# Shaping a minibinder against a Cellvibrio methylamine utilization protein

The target is a methylamine utilization protein from Cellvibrio, possibly a single domain of it. Its site combines a face of beta strands, the neighbouring loops and a short helix near the C-terminus.

Target sequence: MKYFFWVSKVPLWCSFFLISMNVAAAQFTATLVDADGAPLADGVIALIPAQQPNYTDVPTALMDQRQNMFVPKVLAIRTNTQVRFPNGDDVRHHVYSFSPAKKFELRLYHGMTAEPVVFDKPGTVVLGCNIHDSMVAYIYVVDSEYFAVTDNTGKVSISAPAGSYQLQVYHPRLPGDYPASAVQLNESAAAQTIRLEKLNPPDNAAPADDYSNLF

Starting binder, 66 residues: MSIEERVRAIFDRATRAGNFTEVAREAFARYGSPEDQARFERGRRDGSSSFVEDMLRRLAELIRRR

Predicted starting complex, target first:
């Protein structure tokens, strides 16, 4: 049976490949719903690892303006992502944020791309535009690469290594922070339905503030 | 919290609510001169790349003098 020692070199070669790969070993699926069980789009589901990796890459993302709207409405990014703001509209836009996580303003001419904006602090960044006050978007900055934004089905699937995570959930209509919770990922797929019980009305119509007392 | 921080926090909420222009107009109507109001409207239309920063600085100055 000495002919099977030739096969032993193949297992060493396969073991070498397995050692060199940090392939995601688990799937986390989630369905985001409101209090009535209706699916919610534009929600962010994130898995924050217990141990932060040493990231060596610089991610990039886009926040476009089309038809006097930001595209997308909710952009989820890892901390230190460079975001470019191309202008796909025929009009000039002046994009701004007052949010503590990133304060900035840009003038954007049609077809022109300004220097990217770096988002180096986790948190929510609310974007406005000078064209229409109803032009509002959100950049959600998270200390993880394991995240997704829900579509109209409310469903996401996230690939991540097996291990321990904190679940973070964001939606623009949440009045405050969603409680963090622990998630364990193993080689079996994990699934959750996440229900947001208390949401502000859609269309960003906050309750009228008394602006007569500005200070 | 400083006046500048309070002003910025108000406009962060106003942006989220879709009320930025309304809040800015009310602030300049209350604390600003007719020239301040006209400058805001011109800046909104044709302003420089620092329009927002200039607006916040001017409002903080006007409120501080109160």
């Amino acid at each position: 049976m000495k002919y099977f020692f030739w096969v032993s070199k193949v297992p060493l070669w396969c073991s070498f490949f397995l050692i060199s790969m940090n392939v995601a070993a688990a799937q986390f699926t989630a369905t985001l719903v409101d209090a009535d069980g209706a699916p919610l789009a534009d929600g962010v589901i994130a898995l924050i690892p217990a141990q932060q990796p040493n990231y060596t890459d610089v991610p990039t993302a886009l926040m476009d303006q089309r038809q006097n709207m930001f595209v997308p409405k909710v952009l989820a990014i890892r901390t230190n992502t460079q975001v470019r703001f191309p202008n796909g509209d025929d009009v000039r836009h002046h994009v701004y944020s007052f949010s503590p996580a990133k304060k900035f303003e840009l003038r954007l001419y049609h077809g022109m791309t300004a220097e990217p904006v770096v988002f180096d602090k986790p948190g929510t960044v609310v974007l406005g535009c000078n064209i229409h006050d109803s032009m509002v978007a959100y950049i959600y900055v998270v200390d993880s690469e394991y995240f997704a934004v829900t579509d109209n089905t409310g469903k996401v699937s996230i690939s991540a290594p097996a291990g321990s995570y904190q679940l973070q959930v964001y939606h623009p209509r949440l009045p405050g922070d969603y409680p963090a919770s622990a998630v364990q990922l193993n080689e079996s797929a994990a699934a959750q339905t996440i229900r947001l019980e208390k949401l502000n009305p859609p269309d960003n119509a906050a309750p009228a503030d008394d602006y007569s007392n500005l200070f | 919290m400083s006046i500048e921080e309070r002003v910025r926090a108000i406009f962060d909420r106003a942006t989220r609510a879709g009320n930025f222009t309304e809040v800015a107009r009310e602030a300049f109507a209350r604390y600003g001169s007719p020239e301040d109001q006209a400058r805001f409207e011109r800046g909104r239309r044709d302003g420089s790349s620092s329009f927002v920063e200039d607006m916040l600085r001017r409002l903080a100055e006007l409120i501080r003098r109160r």

Every structure and outcome here is predicted, and nothing rests on binding measurements.

At the start, binder helices 1, 2 and 4 gather around target Phe98, with target Tyr96 and Val126 alongside. The binder's backbone makes hydrogen bonds to target Glu105 and Asp133, while target Tyr211 and Phe215 lie against the helices. Each design below adds one mutation to the current lead, the best binder so far.

## 1. Ser48Met

What happens when methionine replaces Ser48, in the binder loop before helix 4? Predicted binding is weaker. Serine only grazes target His94 and Arg107, whereas methionine makes a backbone hydrogen bond to His94. That added bond does not explain the decline. The starting design remains the current lead.

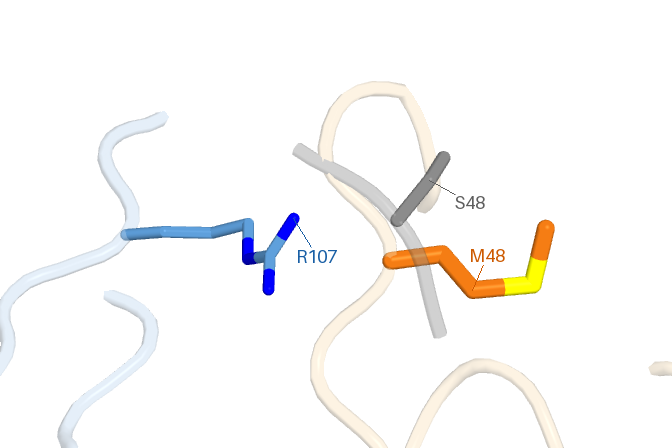
Ser48Met near target Arg107, with the old side chain gray, the new one orange and target residues blue. The close-ups each come from a single predicted structure, whose polar contacts are dashed; the text counts only contacts that most of the models share.

## 2. Ser48Ala

How does alanine fare in the same place? This design is also predicted to bind more weakly, although it keeps the faint contact with target His94 and Arg107. Since both a larger and a smaller nonpolar residue lose ground, serine's hydroxyl may suit the loop itself. Ser48 stays.

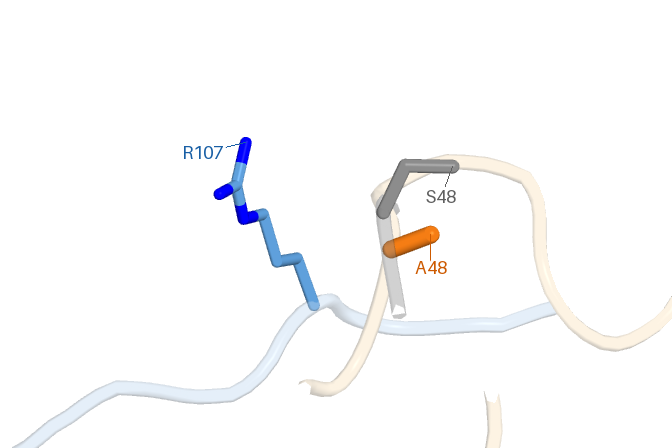
Ser48Ala beside target Arg107.

## 3. Gly18Ala

Does adding a methyl group at Gly18, between binder helices 1 and 2, matter? With alanine, predicted binding is about the same. Glycine brushes target Asp133 and Asn204, and alanine brushes Asp133, Ser134 and Val136. One set of marginal contacts seems to substitute for another, and glycine is retained.

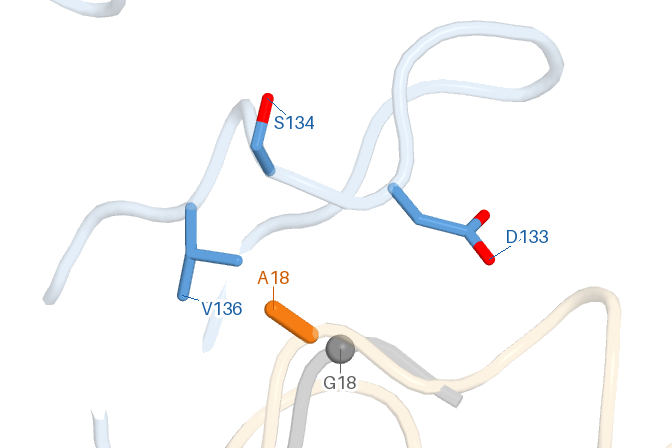
Gly18Ala with target Asp133, Ser134 and Val136.

## 4. Asn19Arg

What does arginine do in place of Asn19, at the start of binder helix 2? The design is predicted to bind more tightly and becomes the current lead. Asparagine's hydrogen bond to target Tyr211 disappears, and arginine only skims target Asp133 and Pro207. Direct contacts hardly explain the gain, but a positive charge may suit a region with acidic residues such as Asp133.

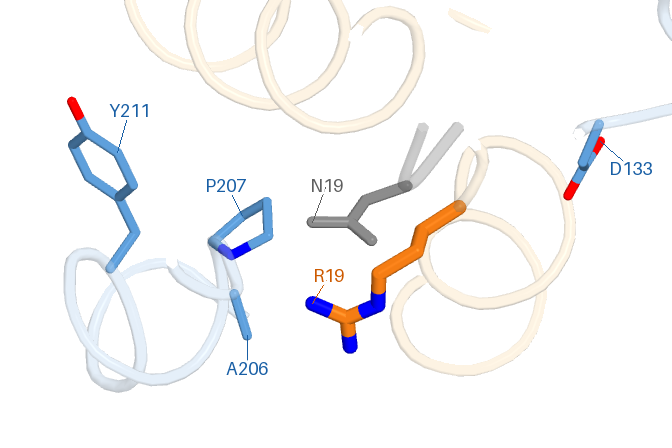
Asn19Arg among target Asp133, Ala206, Pro207 and Tyr211.

## 5. Glu26Ala

What follows from trimming Glu26, further along binder helix 2, to alanine? Predicted binding is essentially unchanged. Glutamate has no lasting contact with the target, while alanine rests against target Tyr211. A small new nonpolar contact apparently counts for little here, and the current lead keeps Glu26.

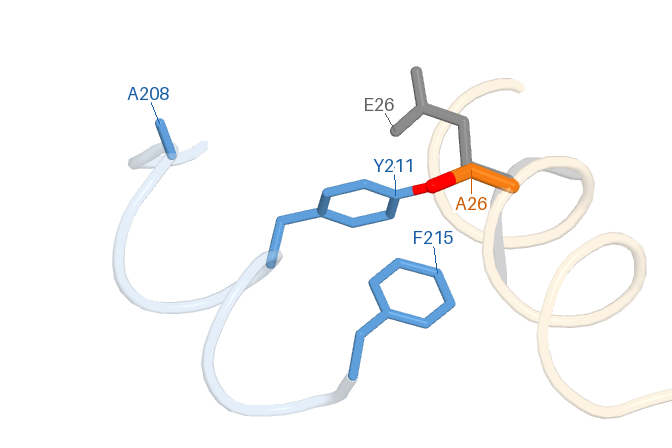
Glu26Ala with target Ala208, Tyr211 and Phe215.

## 6. Arg44Asn

How does the binder respond to asparagine in place of Arg44, in helix 3? It is predicted to bind more weakly, so arginine stays. Both residues make a backbone hydrogen bond to target Asn130, and asparagine adds a side-chain bond to it. The contacts leave the loss unexplained, though asparagine is generally less suited to helices than arginine.

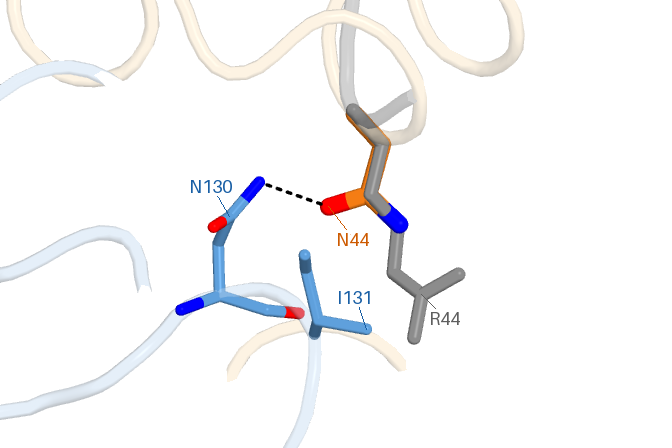
Arg44Asn beside target Asn130 and Ile131.

## 7. Phe51Val

What if Phe51, in binder helix 4, becomes valine? Predicted binding is much weaker, and the mutation is dropped. The position keeps its backbone hydrogen bond to target Glu105. Elsewhere, however, binder Asp12 loses its packing against target Phe98, and binder Arg44 loses its backbone bond to target Asn130. The large ring may support the shape of the binding face in a way that valine cannot.

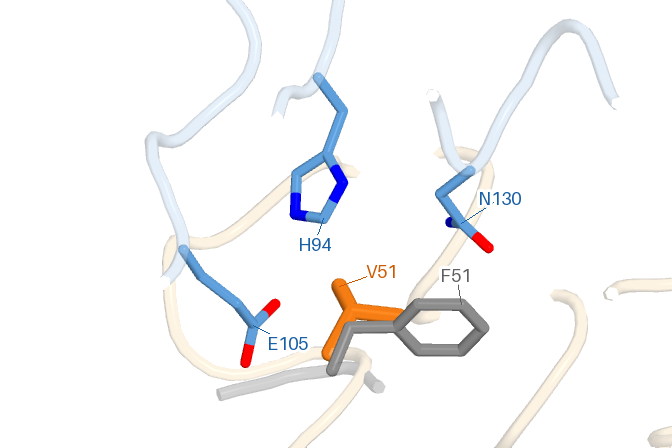
Phe51Val with target His94, Glu105 and Asn130.

## 8. Arg44Trp

Back in binder helix 3, what comes of replacing Arg44 with tryptophan? The design is predicted to bind far more weakly. Tryptophan lies against target Tyr96 and Asn130, but the backbone hydrogen bond to Asn130 is gone. That loss cannot be the whole story at this position, because asparagine keeps the bond and still falls short. Arginine's charge or flexible reach may matter, and it remains in place.

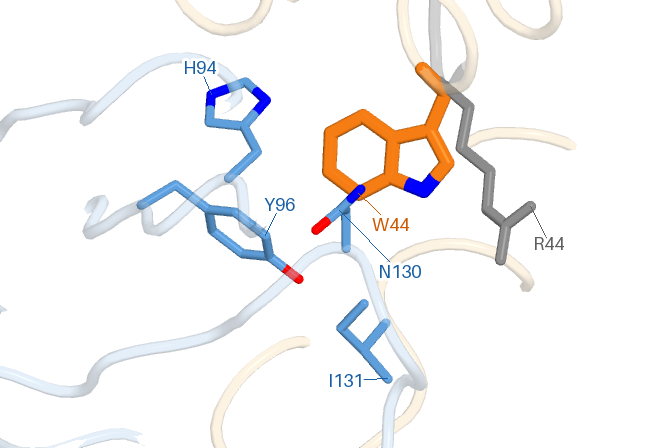
Arg44Trp among target His94, Tyr96, Asn130 and Ile131.

## 9. Leu56Val

What is the effect of shortening Leu56, in binder helix 4, to valine? Predicted binding is stronger, and Val56 joins Arg19 in the current lead. Both side chains sit against target Phe98, so the smaller one may simply fit better there. Binder Arg8 also loses its close approach to the like charge of target Lys103, although that relief may be incidental.

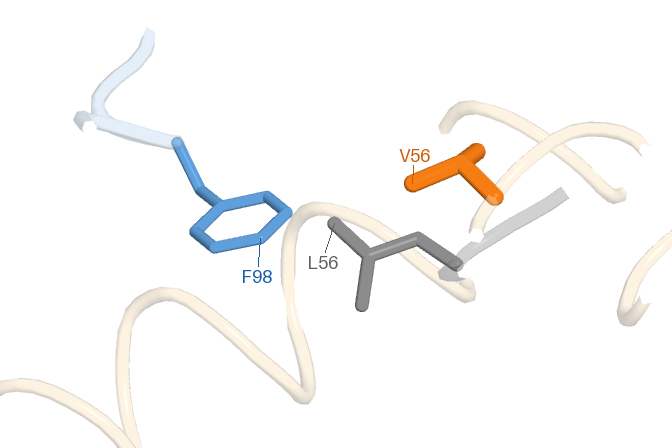
Leu56Val beside target Phe98.

## 10. Arg13Glu

Does reversing a charge in binder helix 1, from Arg13 to glutamate, make a difference? Predicted binding holds about level. Arginine has no persistent target partner, while glutamate comes near the negative charge of target Asp210. New packing between binder Ala17 and target Ala206 may offset any repulsion. Arg13 is kept.

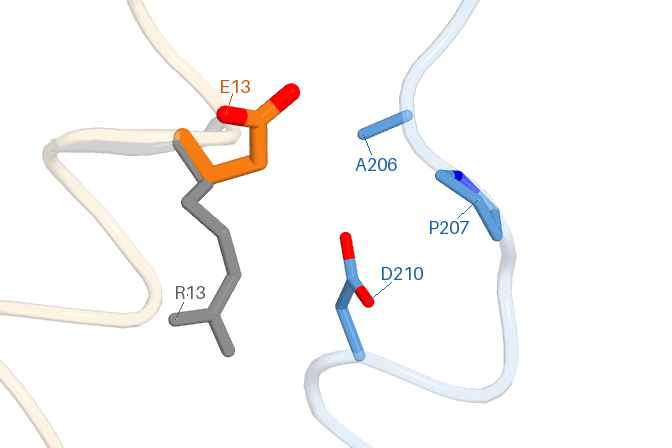
Arg13Glu with target Ala206, Pro207 and Asp210.

## 11. Thr15Ser

What happens when Thr15, in binder helix 1, loses a methyl group to become serine? The result is far weaker predicted binding, so threonine stays. Threonine nestles against target Val126, whereas serine makes only glancing contact with target Tyr96, Phe98, Val126 and Val136. The methyl probably fills a space on this largely hydrophobic surface that serine leaves open.

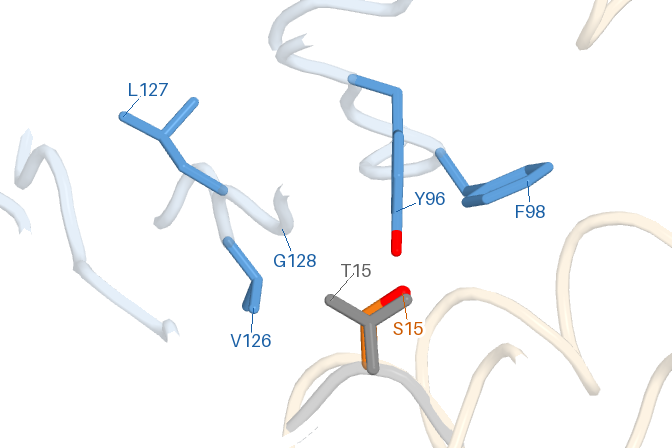
Thr15Ser with target Tyr96, Phe98, Val126, Leu127 and Gly128.

## 12. Gly47Pro

How does proline fare in place of Gly47, in the binder loop before helix 4? This design is predicted to bind more tightly, and Pro47 is carried forward. Glycine's backbone hydrogen bond to target Arg107 gives way to packing against target His94 and Asn130. Proline's ring supplies a contact surface that glycine lacks, and it may also hold the loop in a suitable shape.

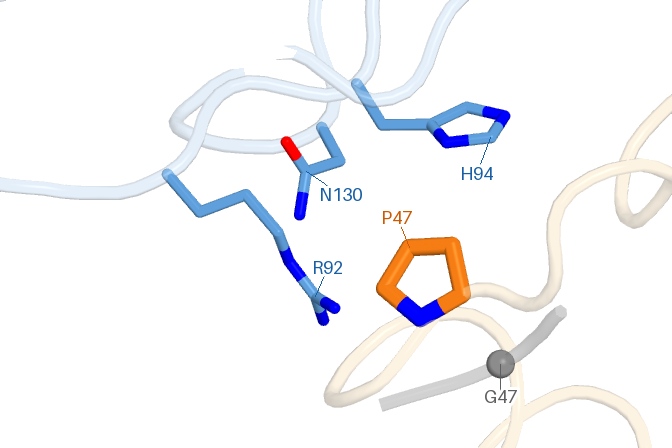
Gly47Pro among target Arg92, His94 and Asn130.

## 13. Pro47Ser

And if that proline becomes serine? Predicted binding is weaker. Serine touches target His94, hydrogen-bonds to it and restores the backbone bond to target Arg107, but no longer packs against target Asn130. The salt bridge from binder Asp46 to target Arg92 also disappears. Loop rigidity and fit appear to outweigh the added hydrogen bonds, and the current lead keeps proline.

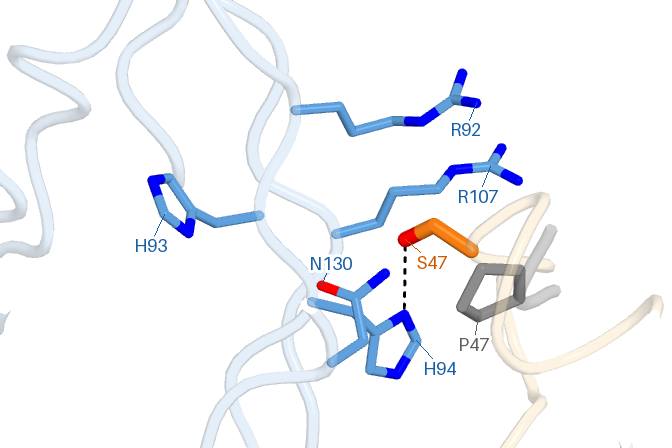
Pro47Ser with target Arg92, His93, His94, Arg107 and Asn130.

## 14. Arg19Lys

What changes when lysine takes over from binder Arg19? Predicted binding barely moves. In the current lead, arginine now lies against target Ala208 and Tyr211, while lysine only brushes target Asp133. Losing that packing at so little cost suggests that the shared positive charge is the useful feature. Arg19 remains.

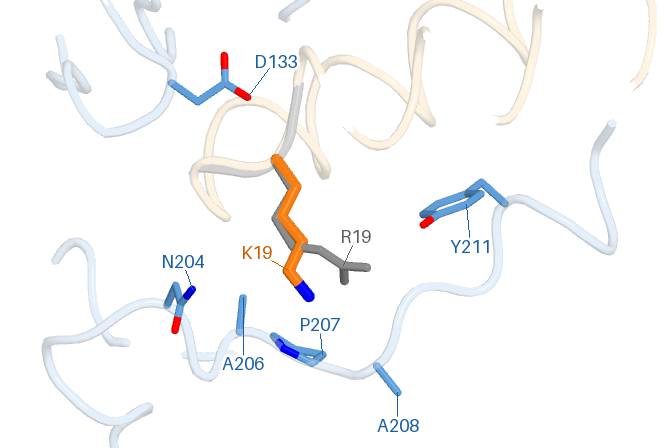
Arg19Lys near target Asp133, Pro207, Ala208 and Tyr211.

## 15. Thr15Leu

What does the larger leucine do in place of binder Thr15? The design is predicted to bind more weakly and is set aside. Threonine contacts target Tyr96 and Val126, and leucine reaches Phe98 and Gly128 as well, but neighbouring binder Arg16 loses its packing against target Tyr138. Together with the serine result, this suggests a space sized for threonine's compact, branched side chain.

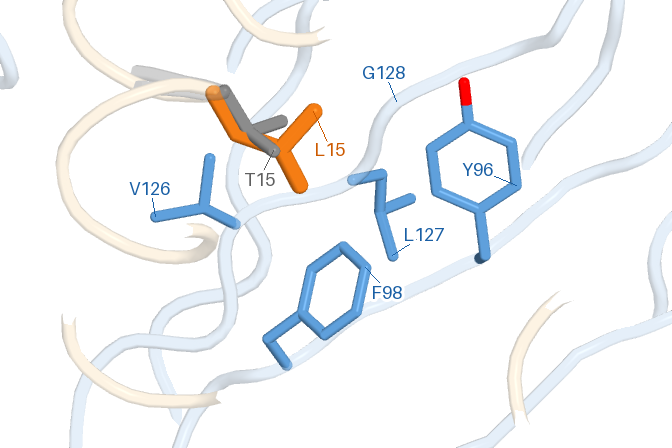
Thr15Leu with target Tyr96, Phe98, Val126, Leu127 and Gly128.

## 16. Gly18His

How does a histidine ring at binder Gly18 affect the design? Predicted binding stays much as it is. Glycine scarcely meets target Asp133 and Val136, while histidine settles against both and against Ser134. Meanwhile, binder Thr15 loses contact with target Tyr96, and binder Arg16 with target Tyr138. The gains and losses may cancel, and glycine stays.

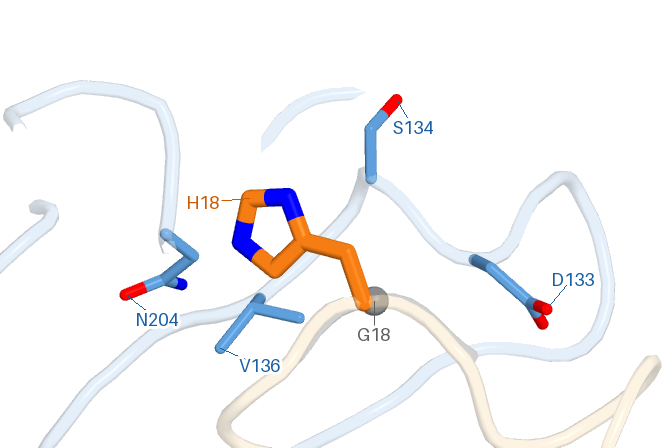
Gly18His among target Asp133, Ser134, Val136 and Asn204.

## 17. Arg19Glu

What if binder Arg19 becomes the negatively charged glutamate? Predicted binding is weaker, so arginine is retained. Glutamate still contacts target Ala208 and makes a hydrogen bond to target Tyr211, as the original asparagine does. Elsewhere, binder Pro47 loses its packing against target Asn130. With arginine and lysine level, and asparagine and glutamate each behind arginine, the likeliest reading is that nearby target Asp133 and Asp209 favor a positive partner.

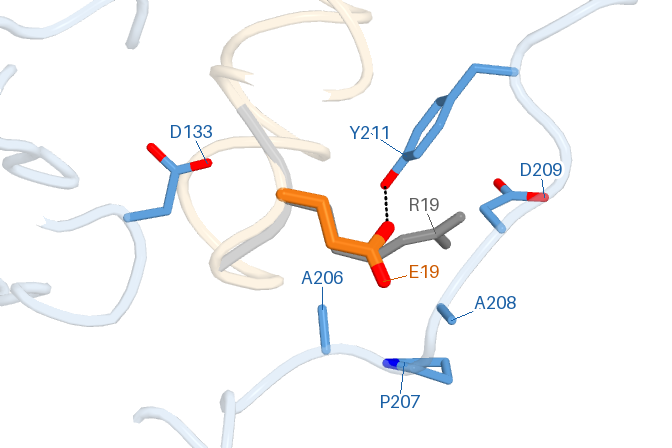
Arg19Glu near target Asp133, Ala208, Asp209 and Tyr211.

## The resulting binder

The best design overall carries Asn19Arg, Gly47Pro and Leu56Val, and it is predicted to bind far more tightly than the starting binder.

Final sequence: MSIEERVRAIFDRATRAGRFTEVAREAFARYGSPEDQARFERGRRDPSSSFVEDMVRRLAELIRRR

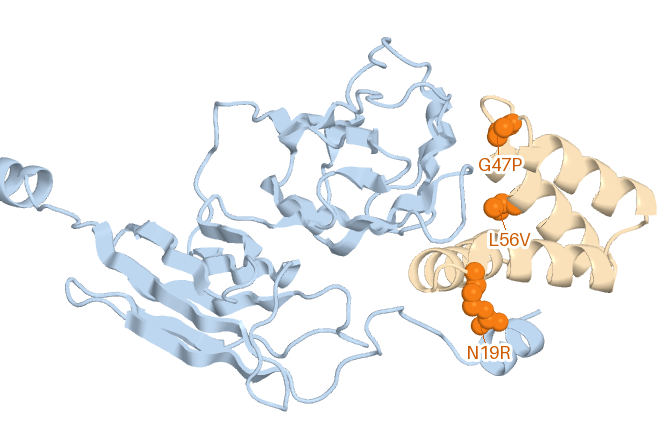
The whole final complex, with the target pale blue, the binder pale orange and the side chains that differ from the start as orange spheres.

## What this target wants from a binder

The predictions favor closely fitted, mostly nonpolar packing over target Tyr96, Phe98 and Val126, supplied by binder Phe11, Thr15, Phe20, Val52, Met55 and Val56. Size appears important: threonine is preferred to both serine and leucine at position 15, and valine to leucine at 56.

In the final model, binder Ile10, Val23, Tyr31 and Ile63 also help enclose target Phe215. Hydrogen bonds join binder Asp12 to target Ser99, binder Phe20 and Thr21 to target Asp133, and the backbone of binder residues 51 to 53 to target Glu105. Most of these positions are not varied, so their individual importance is untested.

Around this core, the predictions favor a binder with a positive side chain at 19, arginine at 44, proline at 47, serine at 48 and phenylalanine at 51. Positions 13, 18 and 26 tolerate the mutations tried. The changes most worth avoiding are serine at 15, valine at 51 and tryptophan at 44, and a negative charge at 19 is also disfavored. An extra hydrogen bond or a broader contact is not, by itself, a reliable sign of tighter predicted binding at this site.